Scientist: How does a small binder cover a long, mostly helical site where greasy and aromatic side chains lie among many arginines? It has to bury the former while accommodating the charge of the latter. The target is a lysis protein from Marinobacter.

Its sequence is: MKTLLIALLAGAALLGGYHYLAVERQAAWQQGYGEAEARGEAKLETMRREHAEQLLAQANAYEVEQARKQRRAQMIEQSYLATRRKLQSRISDLEDALDEAYTDHYRTGPGKAPQPVPECVFTVGWLRDYNAALGGVRARAARAGQPDAAPWPAPGVAAEFDNSNVSQRDLLRHAQRYGRWCQANTKQLTALIEVLNPDEMQP

The starting minibinder is: MSLKNLSSEAKRALAALLRVNQRQPEFYYSQFSDGSDSDSDSDSESESEEIEEELDEENIEAFRVVIQLLVQDQP

Colleague: The binder meets that surface with two helices joined by a loop. All structures and binding effects here come from computer modelling, not measurement. Each trial is compared with the working design, meaning the best so far.

Scientist: Take D37W/F63S/V71L. Binder loop residue Asp37 has no lasting contact. In the second helix, Phe63 rests on target Tyr80, Gln188, Ala191 and Leu192, and Val71 on target Lys69, Arg72 and Ala73. Would this variant hurt the binder's grip?

Colleague: Yes, predicted binding is far weaker, so the starting design stays. No reliable bound arrangement emerges. Losing a large ring from a hydrophobic patch is a plausible cause, but the three replacements cannot be separated.

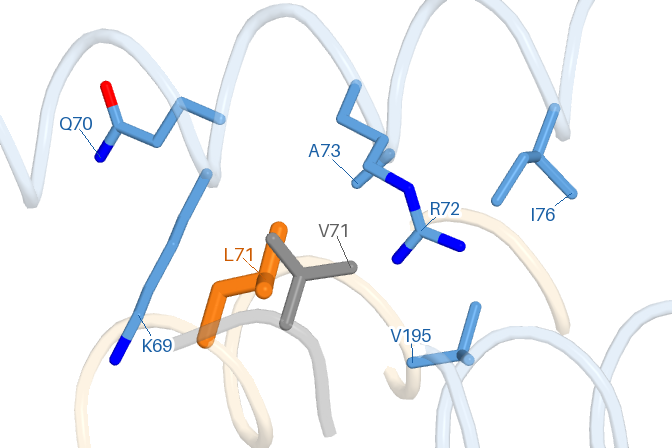
V71L, with the old side chain gray, the new one orange, and target residues including Lys69, Arg72 and Ala73 blue. Here and below, any dashes link polar atoms that lie close in one sampled model; the discussion ignores those that don't recur across predictions.

Scientist: In M1L/Y29K, the binder's Met1 starts against target Leu196, and its first-helix Tyr29 against target Val124, Leu127 and Trp152. Which way does affinity shift?

Colleague: Neither way appreciably, by prediction, so neither replacement is kept. Leu1 has no stable partner, while Lys29 touches target Val166, hydrogen-bonds to the Asn165 backbone and forms a salt bridge with Asp170. New polar contacts may offset the lost packing.

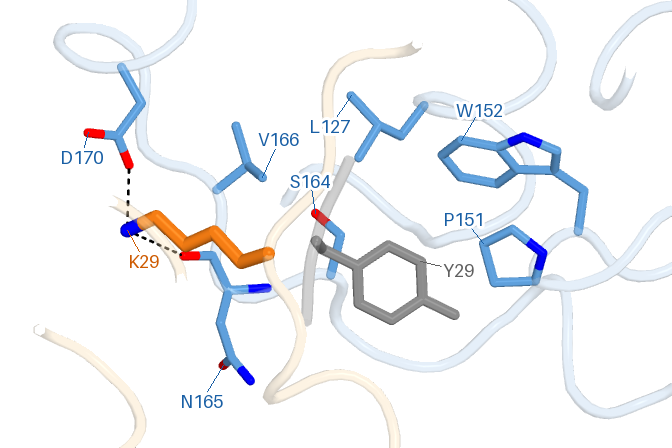
Y29K among target Leu127, Trp152, Asn165, Val166 and Asp170.

Scientist: S33E/D34P changes two binder loop residues that make no regular contact. Does it impair binding?

Colleague: No, modelled binding is left intact, and the working design stands. Neither new residue engages the target, which probably explains why.

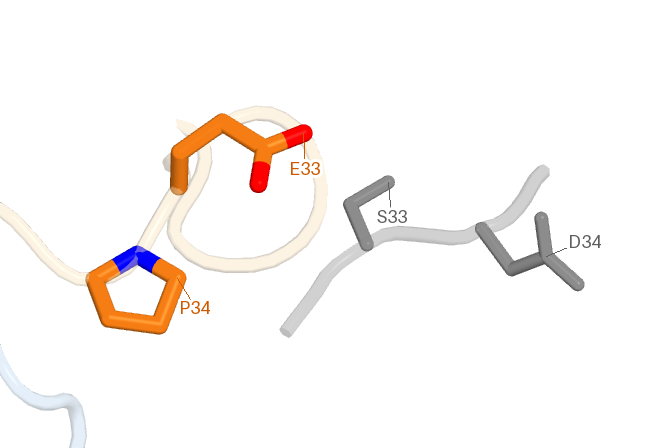
S33E/D34P, with the old binder laid onto the new pose.

Scientist: Y29P/D37P replaces the binder tyrosine lying on target Val124, Leu127 and Trp152, along with the unengaged loop aspartate. Does it do anything to binding at all?

Colleague: Not really; it is predicted to be neutral and is not kept. Pro29 still meets target Leu127 and Trp152 and adds Ser164, while binder Tyr28 also reaches Trp152. That patch apparently accepts other ways of being covered.

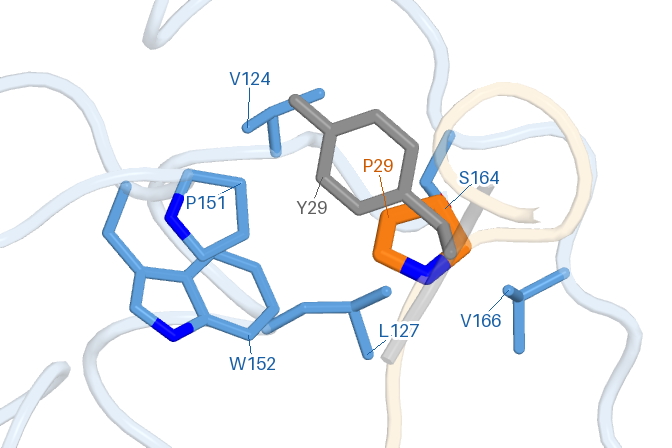
Y29P beside target Val124, Leu127, Trp152 and Ser164.

Scientist: Consider P25A/E45R. Binder Pro25, in the first helix, lies against target Arg177, Tyr178 and Trp181, its backbone hydrogen-bonded to His174. Binder Glu45, in the second, has no settled partner. What would you expect?

Colleague: Much stronger predicted binding, and this becomes the working design. Ala25 touches only target Trp181, and the binder shifts. Its Tyr28 takes over the backbone bond to target His174, its Gln24 hydrogen-bonds to Trp181, and its Phe32 occupies the pocket its Phe27 held at the start.

Alanine suits a helix better than proline and may permit this reseating. Arg45 lies near target Arg173 and Arg177, where like charges should repel, so its contacts do not explain the gain. Still, neither replacement is tested alone.

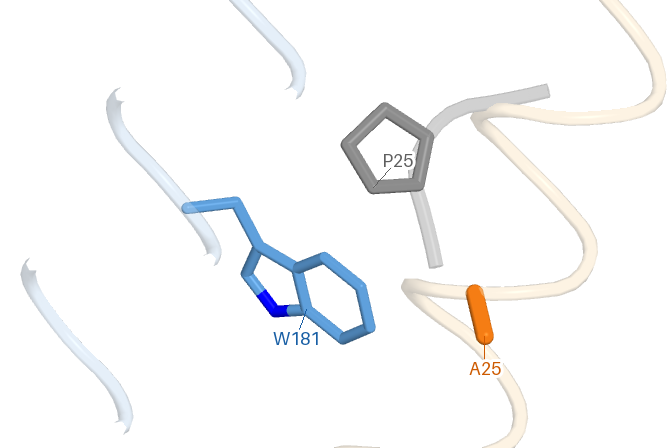
P25A beside target Trp181, with the old binder laid onto the new pose.

Scientist: In S38Y/F63N/I67T, binder loop residue Ser38 starts hydrogen-bonded to the target's Asn165 backbone. Phe63 covers the target patch around Tyr80 and Leu192, and Ile67, a turn along, meets target Ala73 and Ile76. Would this loosen the grip?

Colleague: Yes, binding is predicted to weaken, so the variant is dropped. Tyr38 touches target Asp170. Asn63 keeps target Tyr80 and hydrogen-bonds to Gln188 but loses Ala191 and Leu192, while Thr67 retains the isoleucine's partners. Smaller polar groups probably cover this greasy stretch poorly.

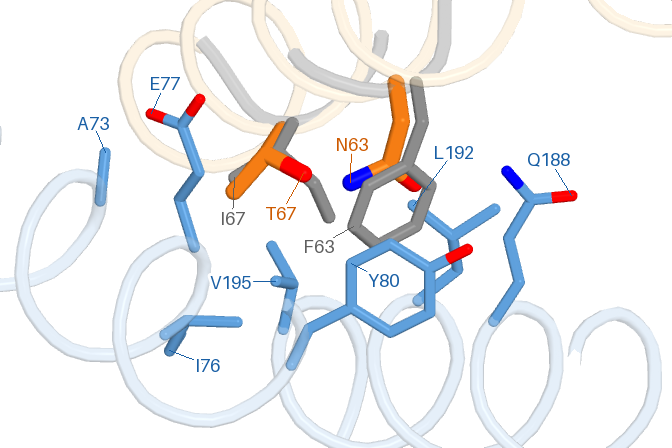
F63N/I67T with target Ala73, Ile76, Tyr80, Gln188 and Leu192.

Scientist: For F32L/F63L/Q72T, binder loop residue Phe32 fills the pocket of target Leu127, Tyr130, Val166, Asp170, Leu171 and His174. Phe63 sits on its usual patch, and the backbone of second-helix Gln72 bonds to target Lys69. Predict the direction of affinity.

Colleague: Sharply downward in the prediction, so nothing carries forward. Leu32 loses target Leu171, though its backbone bonds to Asn131. Leu63 loses target Ala191, and Thr72 only grazes target Lys69. Greasiness may not suffice without the ring's shape, although the lost hydrogen bond could also contribute.

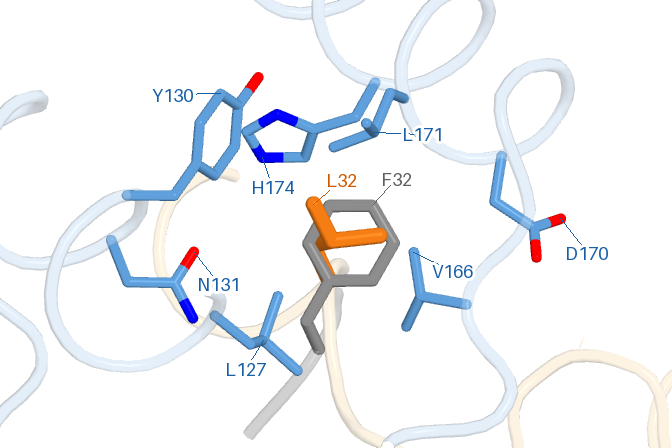
F32L among target Leu127, Tyr130, Val166, Leu171 and His174.

Scientist: In A25S/D56E/I60V, binder Ala25 starts on target Trp181. In the second helix, Asp56 pairs with target Arg84 and Arg180, and Ile60 leans on target Leu81 and Arg84. Does this impair binding?

Colleague: No, computed binding holds, and the working design is unchanged. Each new residue keeps those partners, suggesting that these positions tolerate small changes in size.

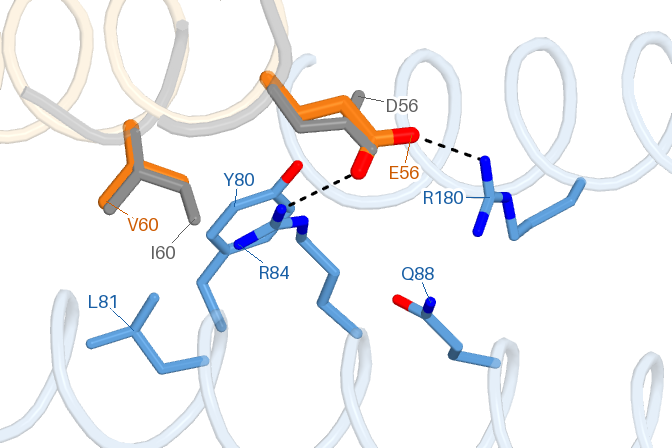
D56E/I60V with target Leu81, Arg84 and Arg180.

Scientist: With E26D/S33E, the binder's first-helix Glu26 starts unengaged, while Ser33 lies against target Arg140 and bonds to it through its own backbone. Does this affect binding at all?

Colleague: Not really, according to the prediction, and it is not adopted. Asp26 brushes target Arg138, and Glu33 keeps both contacts with target Arg140, perhaps because a backbone bond needs no particular side chain.

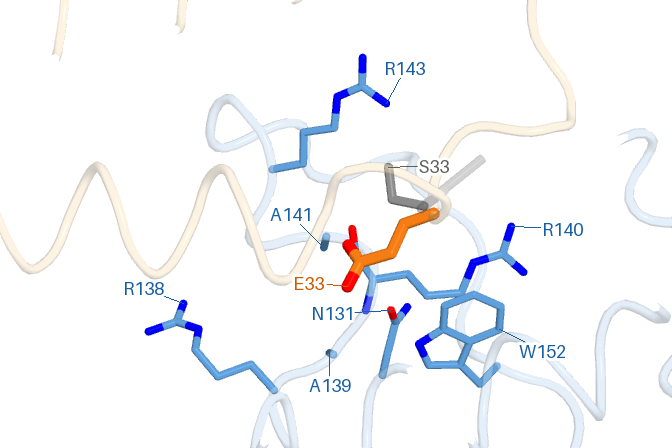
S33E near target Arg138, Arg140 and Trp152.

Scientist: F32G/V71T alters the binder ring in the target's Leu127 and Tyr130 pocket, and the valine resting on target Lys69, Ala73 and Val195. What do you expect for binding strength?

Colleague: I expect it to fall, so the working design stays. Gly32 hardly reaches the pocket, Thr71 loses target Lys69, and binder Tyr29 loses its bond to the target's Leu134 backbone. Packing lost without compensation may be responsible, but so may glycine's flexibility or threonine's polarity.

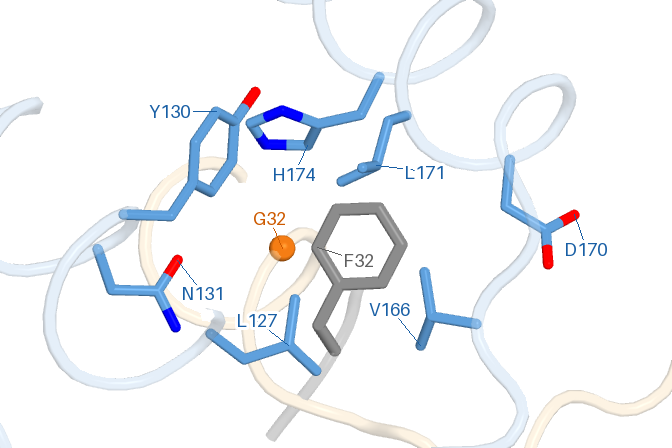
F32G with target Leu127, Tyr130, Asn131 and His174.

Scientist: In E49L/F63D, the binder's second-helix Glu49 starts paired with target Arg177, and Phe63 covers target Tyr80, Gln188, Ala191 and Leu192. Would the grip suffer?

Colleague: Yes, it is predicted to weaken greatly, and the variant is discarded. There is no trustworthy pose to inspect. Burying a charge on a hydrophobic patch while removing a salt bridge could be costly on both counts.

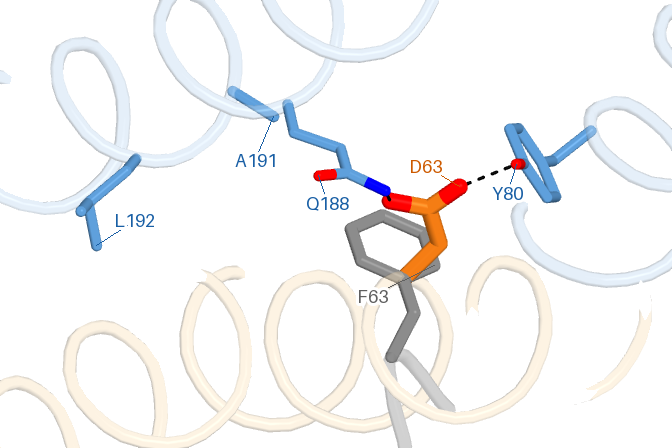
F63D with target Tyr80, Gln188, Ala191 and Leu192.

Scientist: E26D/Q68R changes the binder's unengaged Glu26 and its second-helix Gln68, which skims target Gln70, Ala73 and Glu77. Which direction does affinity take?

Colleague: Neither; computed affinity is about the same, and the pair is not kept. Asp26 forms a salt bridge with target Arg138, and Arg68 with target Glu77. Such bridges may only just repay the cost of displacing water, and binder Tyr29 also loses a hydrogen bond.

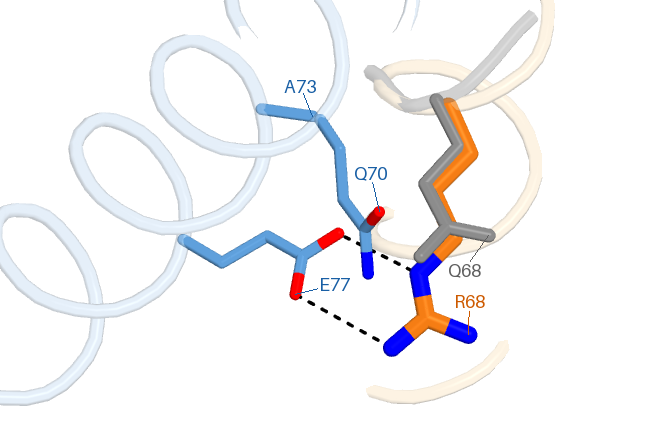
Q68R beside target Gln70, Ala73 and Glu77.

Scientist: In R12K/D56E, the binder's first-helix Arg12 has no regular partner, while Asp56 bridges target Arg84 and Arg180. Is binding impaired?

Colleague: No, it is predicted to remain intact, and the working design stands. Lys12 stays unengaged and Glu56 keeps both bridges, so either acid seems to serve.

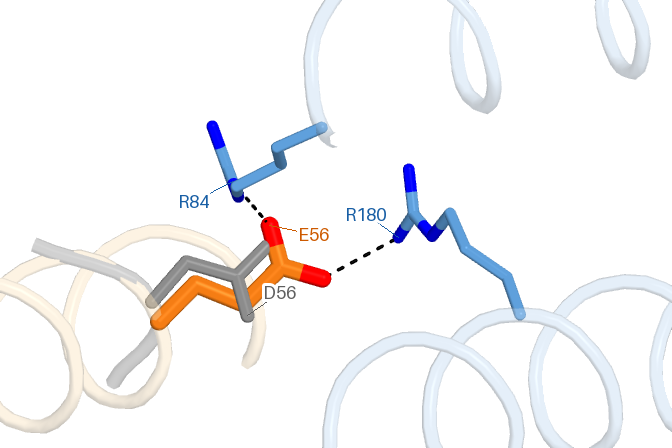
D56E with target Arg84 and Arg180.

Scientist: For S33E/D34P/V66A, binder Ser33 contacts target Arg140, which binder Asp34 only grazes, and second-helix Val66 brushes target Leu192. Does this do anything to binding?

Colleague: Yes, it strengthens predicted binding, and all three enter the working design. Glu33 pairs with target Arg138 and lies against Pro151 and Trp152, while Pro34 settles on target Val124, Pro151 and Trp152. Ala66 makes no lasting contact, but binder Leu14 and Ile67 now reach target Leu192. Some contacts go, including binder Leu70 on target Val195 and Leu196.

The same loop pair is neutral in the starting design, so its value may depend on the shifted pose bringing the loop within reach. V66A could also contribute.

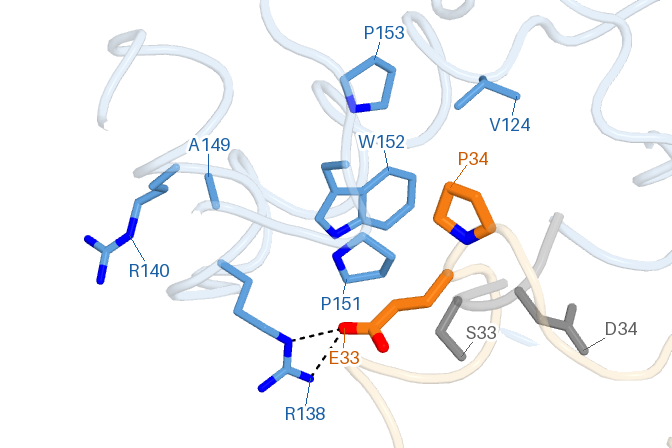
S33E/D34P with target Val124, Arg138, Pro151 and Trp152.

Scientist: F32S/E52Y replaces the binder ring in the target's Leu127 and Tyr130 pocket, and a second-helix glutamate paired with target Arg177 and Arg180. What would you expect it to do?

Colleague: Probably nothing; predicted binding is similar, and it is not kept. Ser32 hydrogen-bonds to target Arg138, and Tyr52 lies on target Arg177. Binder Phe27, Tyr29 and Ser30 gain contacts with target Arg138, Trp181 and Asn131, respectively. These may compensate, so the ring at 32 appears dispensable in this setting.

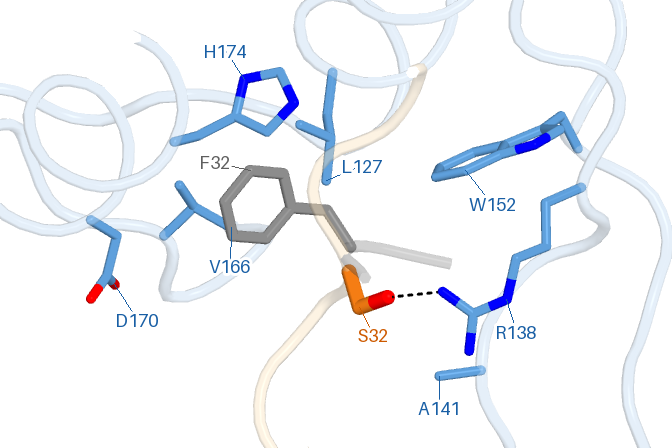
F32S with target Leu127, Arg138, Trp152 and His174.

Scientist: Which design is best overall?

Colleague: The one carrying P25A/S33E/D34P/E45R/V66A. Its predicted binding is far better than the start's, with a confidently modelled interface.

Its sequence is: MSLKNLSSEAKRALAALLRVNQRQAEFYYSQFEPGSDSDSDSDSRSESEEIEEELDEENIEAFRVAIQLLVQDQP

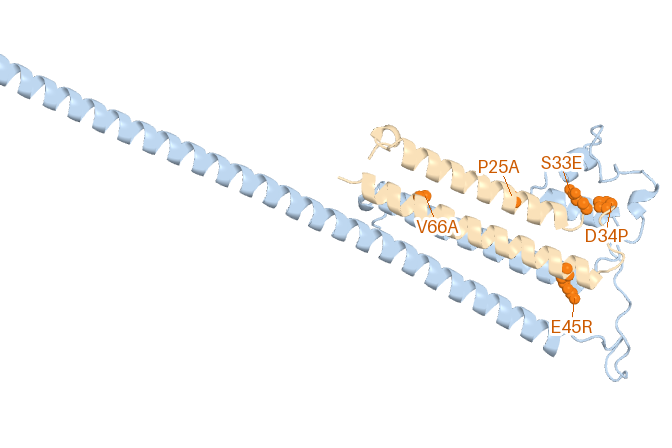
The whole final complex, with the target pale blue, the binder pale orange and the side chains that differ from the start as orange spheres.

Scientist: What does this target want from a binder?

Colleague: The predictions favor a hydrophobic stripe along the binder's second helix, made of Ile60, Phe63, Ile67 and Val71, with the ring against target Tyr80 and Leu192. Every trial replacing Phe63 fares worse, though always alongside other changes. Earlier in that helix, the binder's Glu49, Glu52 and Asp56 face target arginines. Either acid serves at 56, and tyrosine is tolerated at 52 in the combination tried.

They also favor a small residue, alanine or serine, at binder position 25 against target Trp181, with binder Tyr28 and Tyr29 around target Tyr178. In the binder loop, Glu33 supplies a charge for target Arg138 and Pro34 a compact ring for target Trp152. Binder Phe32 fills the neighboring pocket, though other contacts can apparently substitute.

The predictions argue against shrinking the hydrophobic stripe's central ring or making it polar, against emptying the loop's pocket without compensation, and against assuming that an extra salt bridge will raise predicted affinity.